# Reading a nanobody interface on a moss DUF7748 protein

The surface covered by this nanobody consists mostly of β-strands, with hydrophobic patches among polar side chains and a few charges at the margins. It belongs to a DUF7748 domain-containing protein from the moss Physcomitrium patens. All structures and binding effects here are inferred by computation, not observed in experiments.

Target sequence: MVTTIIHNTTDDEFSVNGGNAGIYRHITNLAAGMECEVDHKPSATYRDYVLVIVEDGLKLFISPEHILQFDKISVMKKNEGGYEIKGRDRPPRGLLNTIKGLFRF

Starting nanobody: QVQLVESGGGLVQAGGSLRLSCAASGSTISNYDMGWYRQAPGKQREVVATSSSGGITLYADSVKGRFTISRDNDKNTVDLQMNNLKPEDTADYYCRAVDVSNIERMKPYWGQGTQVTVSS

Numbering runs sequentially along each chain and follows no antibody scheme. In the starting model, the binder's CDR2 lies along target Ile27, Thr28 and Met34, while CDR3 stretches from target Glu13 across to Tyr24 and Lys59. Every mutation is in the binder, and each mutant is compared with the template, the best design so far.

## CDR2 position 58 and CDR3 position 103

The first mutant is Thr57→Ile + Leu58→Asn. Thr57 has no steady target contact, while Leu58 rests against target Met34. The pair is predicted to make the nanobody bind far worse, and no reliable complex emerges. Losing a hydrophobic contact may be responsible, but the two mutations cannot be separated.

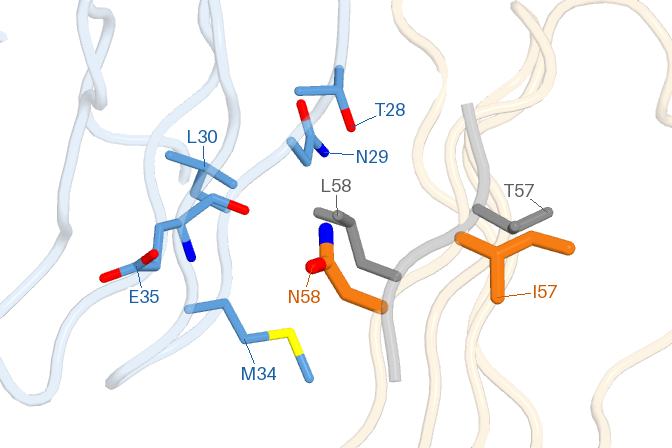
Thr57→Ile + Leu58→Asn near target Thr28, Met34 and Glu35, with old side chains gray, new ones orange and target residues blue. Each close-up shows one of several predicted models, with close polar atoms joined by dashes; the text follows the consensus of the predictions, so the two can differ.

Leu58→Ser + Ile103→Gln alters both the Met34 contact and the binder residue lying on target Asn17 and Tyr24. Against the template, it likely loses on binding by a wide margin. The model cannot place it with confidence. Two nonpolar side chains become polar, and either could account for the loss.

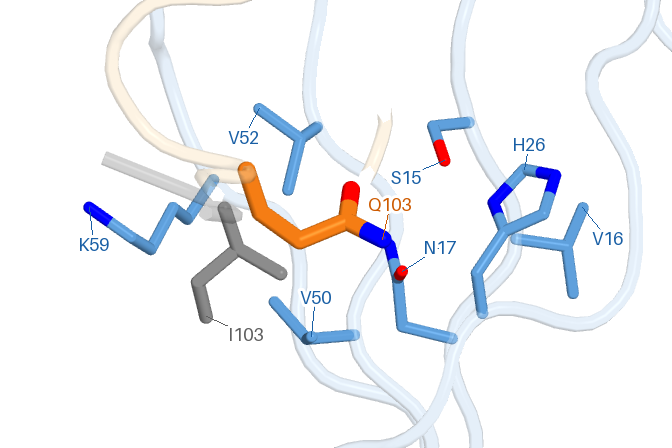
Ile103→Gln, overlaid on the template's pose, near target Asn17, Val50, Val52 and Lys59.

Leu58→Phe puts an aromatic ring in place of the leucine against target Met34. The prediction is that binding is sharply down, with no dependable pose. Phenylalanine is also hydrophobic, so this position probably depends on shape as well.

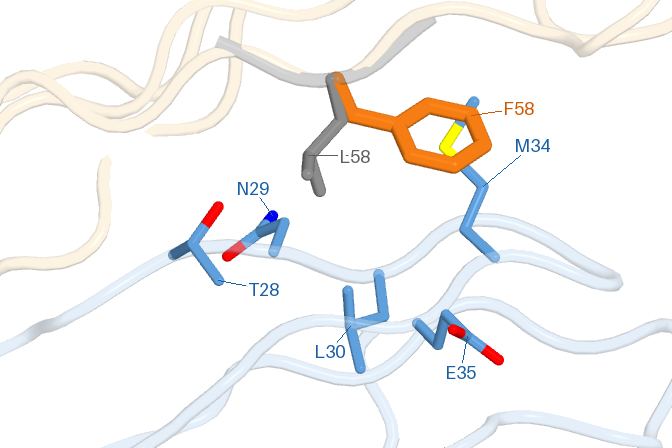
Leu58→Phe, overlaid on the template's pose, near target Thr28, Leu30 and Met34.

Ile103→Val trims one carbon from the side chain touching target Asn17 and Tyr24. If tested, it should come out far behind the template. Its placement is uncertain, so we can only infer that valine reaches this patch poorly.

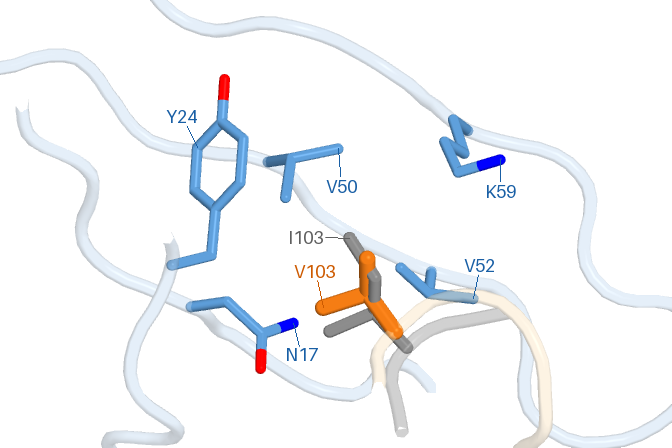
Ile103→Val near target Asn17, Tyr24, Val50 and Val52.

Leu58→Tyr replaces the partner of target Met34 with a hydroxyl-bearing ring. This is predicted to make binding much worse, and it yields no trustworthy pose. Like phenylalanine, tyrosine may be too broad and rigid for the space.

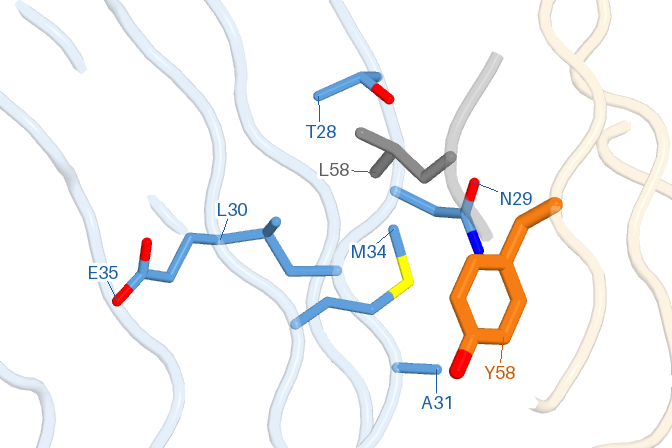
Leu58→Tyr near target Thr28, Leu30, Ala31 and Met34.

## CDR3 along the target's strands

In Val98→Ile + Glu104→Thr, the old valine touches target Val54 and the old glutamate forms a salt bridge with target Lys59. Against the template, this mutant likely wins on binding, and both mutations are carried forward.

Ile98 keeps the Val54 contact, whereas Thr104 has no steady partner. Binder Pro108 now meets target Glu55, and Leu58 eases away from target Met34. Isoleucine may fill its space better, though neither mutation can take sole credit. The salt bridge appears dispensable in this combination, as exposed ion pairs often are.

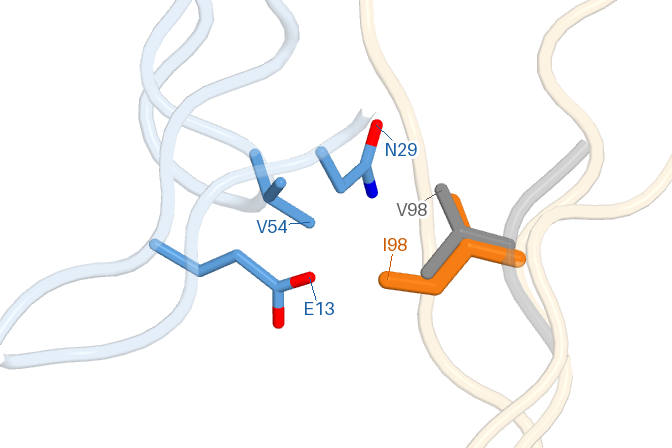
Val98→Ile near target Glu13, Asn29 and Val54.

Ile103→Val is now made in the new template, where the isoleucine still lies on target Asn17 and Tyr24. Predicted binding is down. Valine only grazes target Asn17 and Val52 and no longer packs against Tyr24, which supports the idea that it is too short.

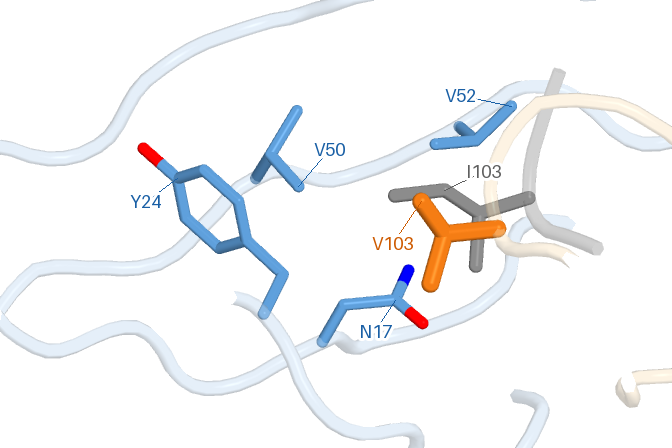
Ile103→Val near target Asn17, Tyr24, Val50 and Val52.

Ile98→Ala reduces the side chain on target Val54 to a methyl group. It should come out far behind the template. Alanine merely brushes target Asn29. Binder Asp33 shifts toward target His26, forming a hydrogen bond there but giving up its packing on Asn29, and binder Met106 leaves target Ser15. Position 98 seems to brace its neighbors as well as cover Val54.

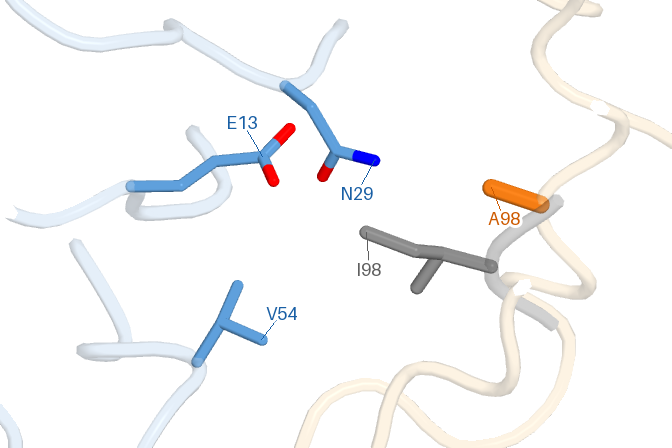
Ile98→Ala near target Glu13, Asn29 and Val54.

## The CDR2 edge

Ser53→Tyr + Leu58→Lys changes two lightly engaged residues. Ser53 grazes target His26, and Leu58 now only skims target Thr28, Asn29, Leu30, Met34 and Glu35. The pair is predicted to make the nanobody bind far worse, with no credible docking. Either the added bulk or the added charge could be at fault.

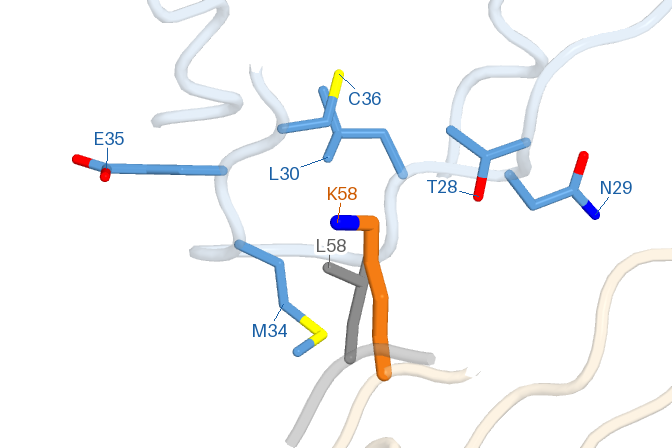
Leu58→Lys near target Thr28, Met34, Glu35 and Cys36.

Leu58→Lys alone tests those same light contacts. Against the template, it likely loses heavily, again without a settled pose. Lysine is thus enough to cause a large predicted loss, despite the nearby acidic target Glu35. Leucine's sparse contacts do not explain this sensitivity.

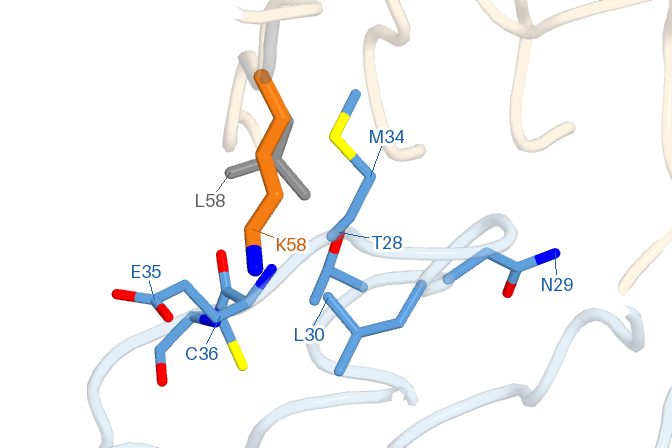
Leu58→Lys, overlaid on the template's pose, near target Thr28, Met34 and Glu35.

## CDR3 positions 103 and 106

Ile103→Arg + Met106→Gly replaces the residue on target Asn17 and Tyr24 together with the one spanning target Ser15, Val52 and Val54. The computed call is that binding is steeply down, and no convincing complex forms. Arginine brings charge to a largely nonpolar patch, while glycine removes packing and loosens the loop. Either could matter.

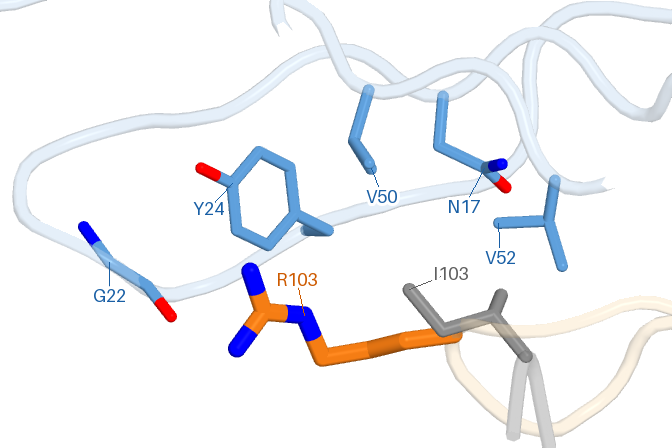
Ile103→Arg, overlaid on the template's pose, near target Asn17, Tyr24, Val50 and Val52.

Ile103→Trp sets the largest aromatic side chain where isoleucine meets target Asn17 and Tyr24. If tested, it should come out ahead, and it becomes the template. Tryptophan keeps both contacts and adds target Val50, Val52 and Lys59. Its broad indole ring probably covers nonpolar surface that isoleucine leaves open, perhaps including the hydrocarbon stem of the lysine.

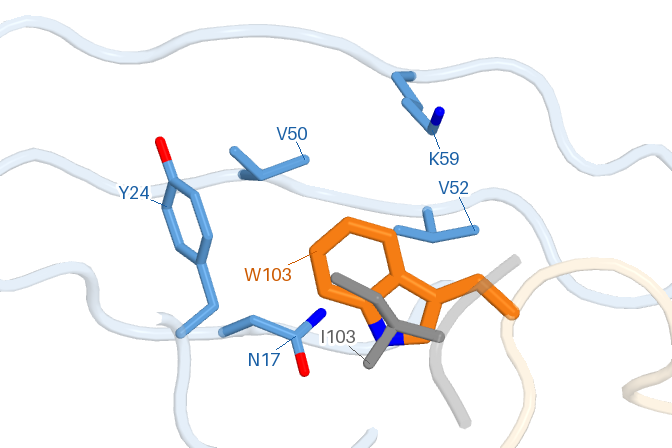
Ile103→Trp near target Asn17, Tyr24, Val50, Val52 and Lys59.

## The rim and center of the interface

Gly54→Lys + Lys107→Glu acts at the rim, where binder Gly54 brushes target His26 and Ile27, and binder Lys107 brushes target Glu55. The pair is predicted to make binding much worse, leaving the pose unresolved. Lysine may not fit where glycine does, or the new glutamate may repel Glu55.

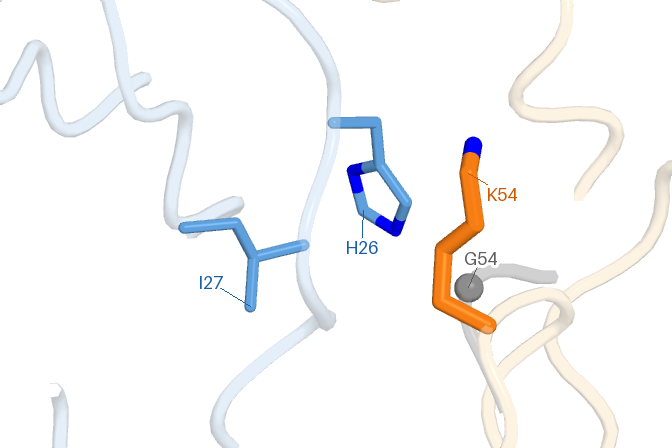
Gly54→Lys near target His26 and Ile27.

Ile98→Met swaps the branched side chain on target Val54 for a longer, flexible one. Against the template, it likely loses by a large margin. Methionine makes only glancing contact with target Glu13, Asn29 and Val54. Binder Asp33 again shifts toward target His26, binder Met106 also meets His26, and binder Tyr37 loses a hydrogen bond to target Glu13. Since alanine and methionine disturb the site similarly, the compact β-branched shape of valine or isoleucine seems important.

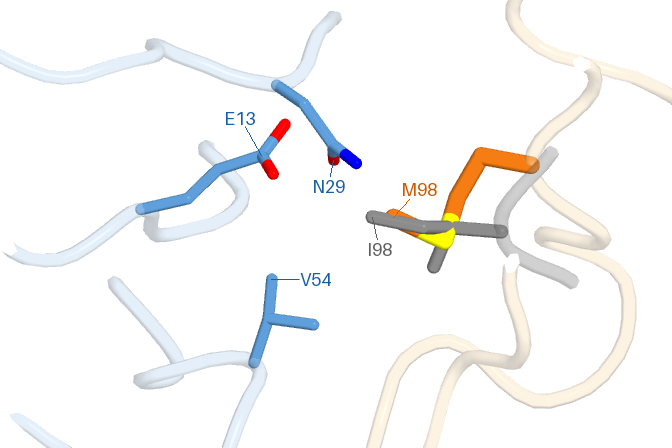
Ile98→Met near target Glu13, Asn29 and Val54.

Trp103→Tyr places a smaller ring on the patch formed by target Asn17, Tyr24, Val50, Val52 and Lys59. Modelled binding is down. Tyrosine keeps the first three contacts but loses Val52 and Lys59. Binder Leu58 regains target Met34, and binder Arg105 hydrogen-bonds to the backbone of target Glu55, but these gains apparently do not make up for the reduced coverage.

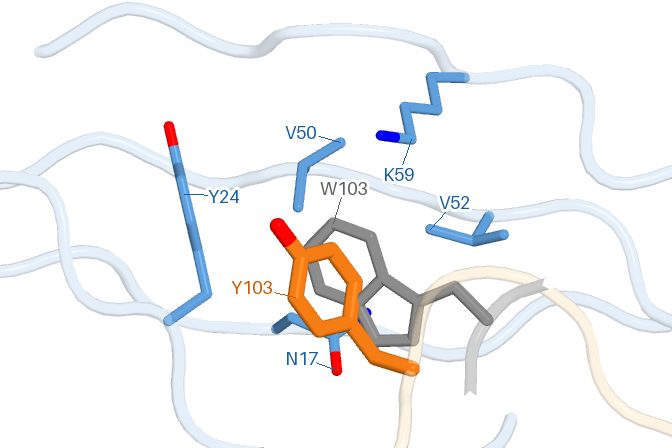
Trp103→Tyr near target Asn17, Tyr24, Val50, Val52 and Lys59.

## CDR1 and CDR2 beside the target backbone

Next is Asp33→Asn + Ser53→Lys. Binder Asp33 packs against target Asn29 and hydrogen-bonds to its backbone, while sitting near the like charge of target Glu13. Ser53 lightly touches target His26. The mutant should come out far behind the template, and it has no well-defined pose. Any relief of repulsion may be outweighed by a weaker hydrogen bond or a poorly fitting lysine.

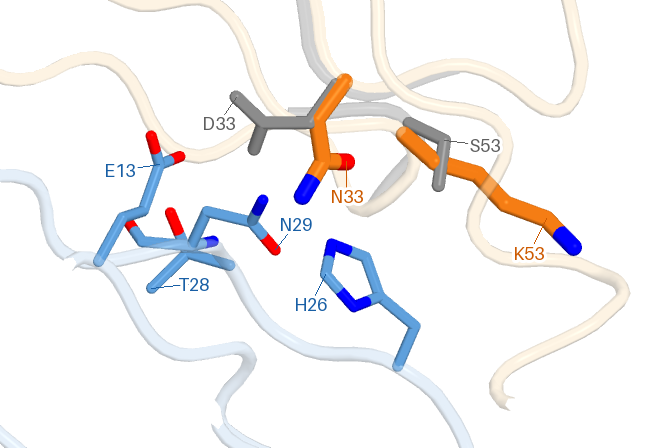
Asp33→Asn + Ser53→Lys, overlaid on the template's pose, near target Glu13, His26, Thr28 and Asn29.

Ser52→Tyr enlarges a residue that hydrogen-bonds to the backbone of target Ile27 and nestles against target Thr28. It is predicted to make the nanobody bind far worse. The model adopts a different pose, with Tyr52 against target Leu60, Phe61 and Ile85 and hydrogen-bonded to the Phe61 backbone. The ring probably cannot fit serine's snug original site.

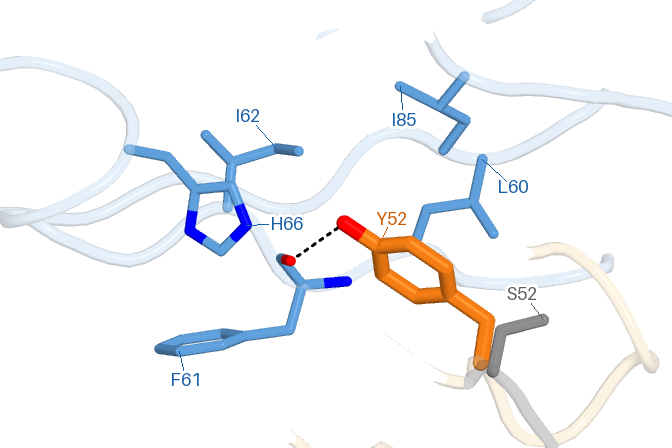
Ser52→Tyr, with the template superimposed on the mutant, near target Leu60, Phe61 and Ile85.

## What this surface asks of a binder

The best design carries Val98→Ile + Ile103→Trp + Glu104→Thr. It is predicted to bind far better than the starting nanobody, and its interface is modelled with confidence.

Final nanobody: QVQLVESGGGLVQAGGSLRLSCAASGSTISNYDMGWYRQAPGKQREVVATSSSGGITLYADSVKGRFTISRDNDKNTVDLQMNNLKPEDTADYYCRAIDVSNWTRMKPYWGQGTQVTVSS

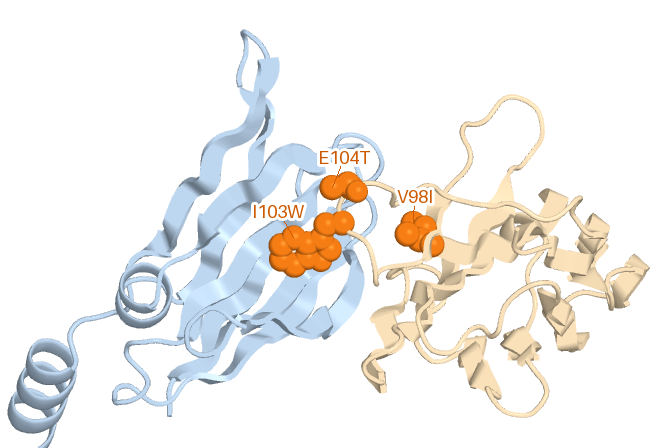
The final complex, with the target pale blue, the binder pale orange and side chains that differ from the start shown as orange spheres.

The predictions favor well-fitted nonpolar side chains in CDR3. Binder position 103 does best with tryptophan, which spans target Asn17, Tyr24, Val50, Val52 and Lys59. Position 98 needs a β-branched residue against target Val54, with isoleucine in the best design. Alongside them, binder Met106 covers target Ser15, Val52 and Val54 and forms a backbone hydrogen bond with target Glu55, which binder Pro108 also touches.

In CDR2, the predictions favor a small Ser52 at the target's Ile27 backbone and leucine at position 58, even though its contacts are light. The best model also has binder Asp33 hydrogen-bonded to the target's Asn29 backbone, and binder Arg96 and Tyr37 engaging target Glu13. Binder Val47, Ile56 and Val100 supply further packing. None of these supporting residues is tested by a single mutation.

The predictions argue against rings or lysine at 58, bulk at 52, alanine or methionine at 98, and smaller replacements for tryptophan at 103. Every mutant that adds a positive side chain in CDR2 also fares badly, although only Leu58→Lys isolates the effect.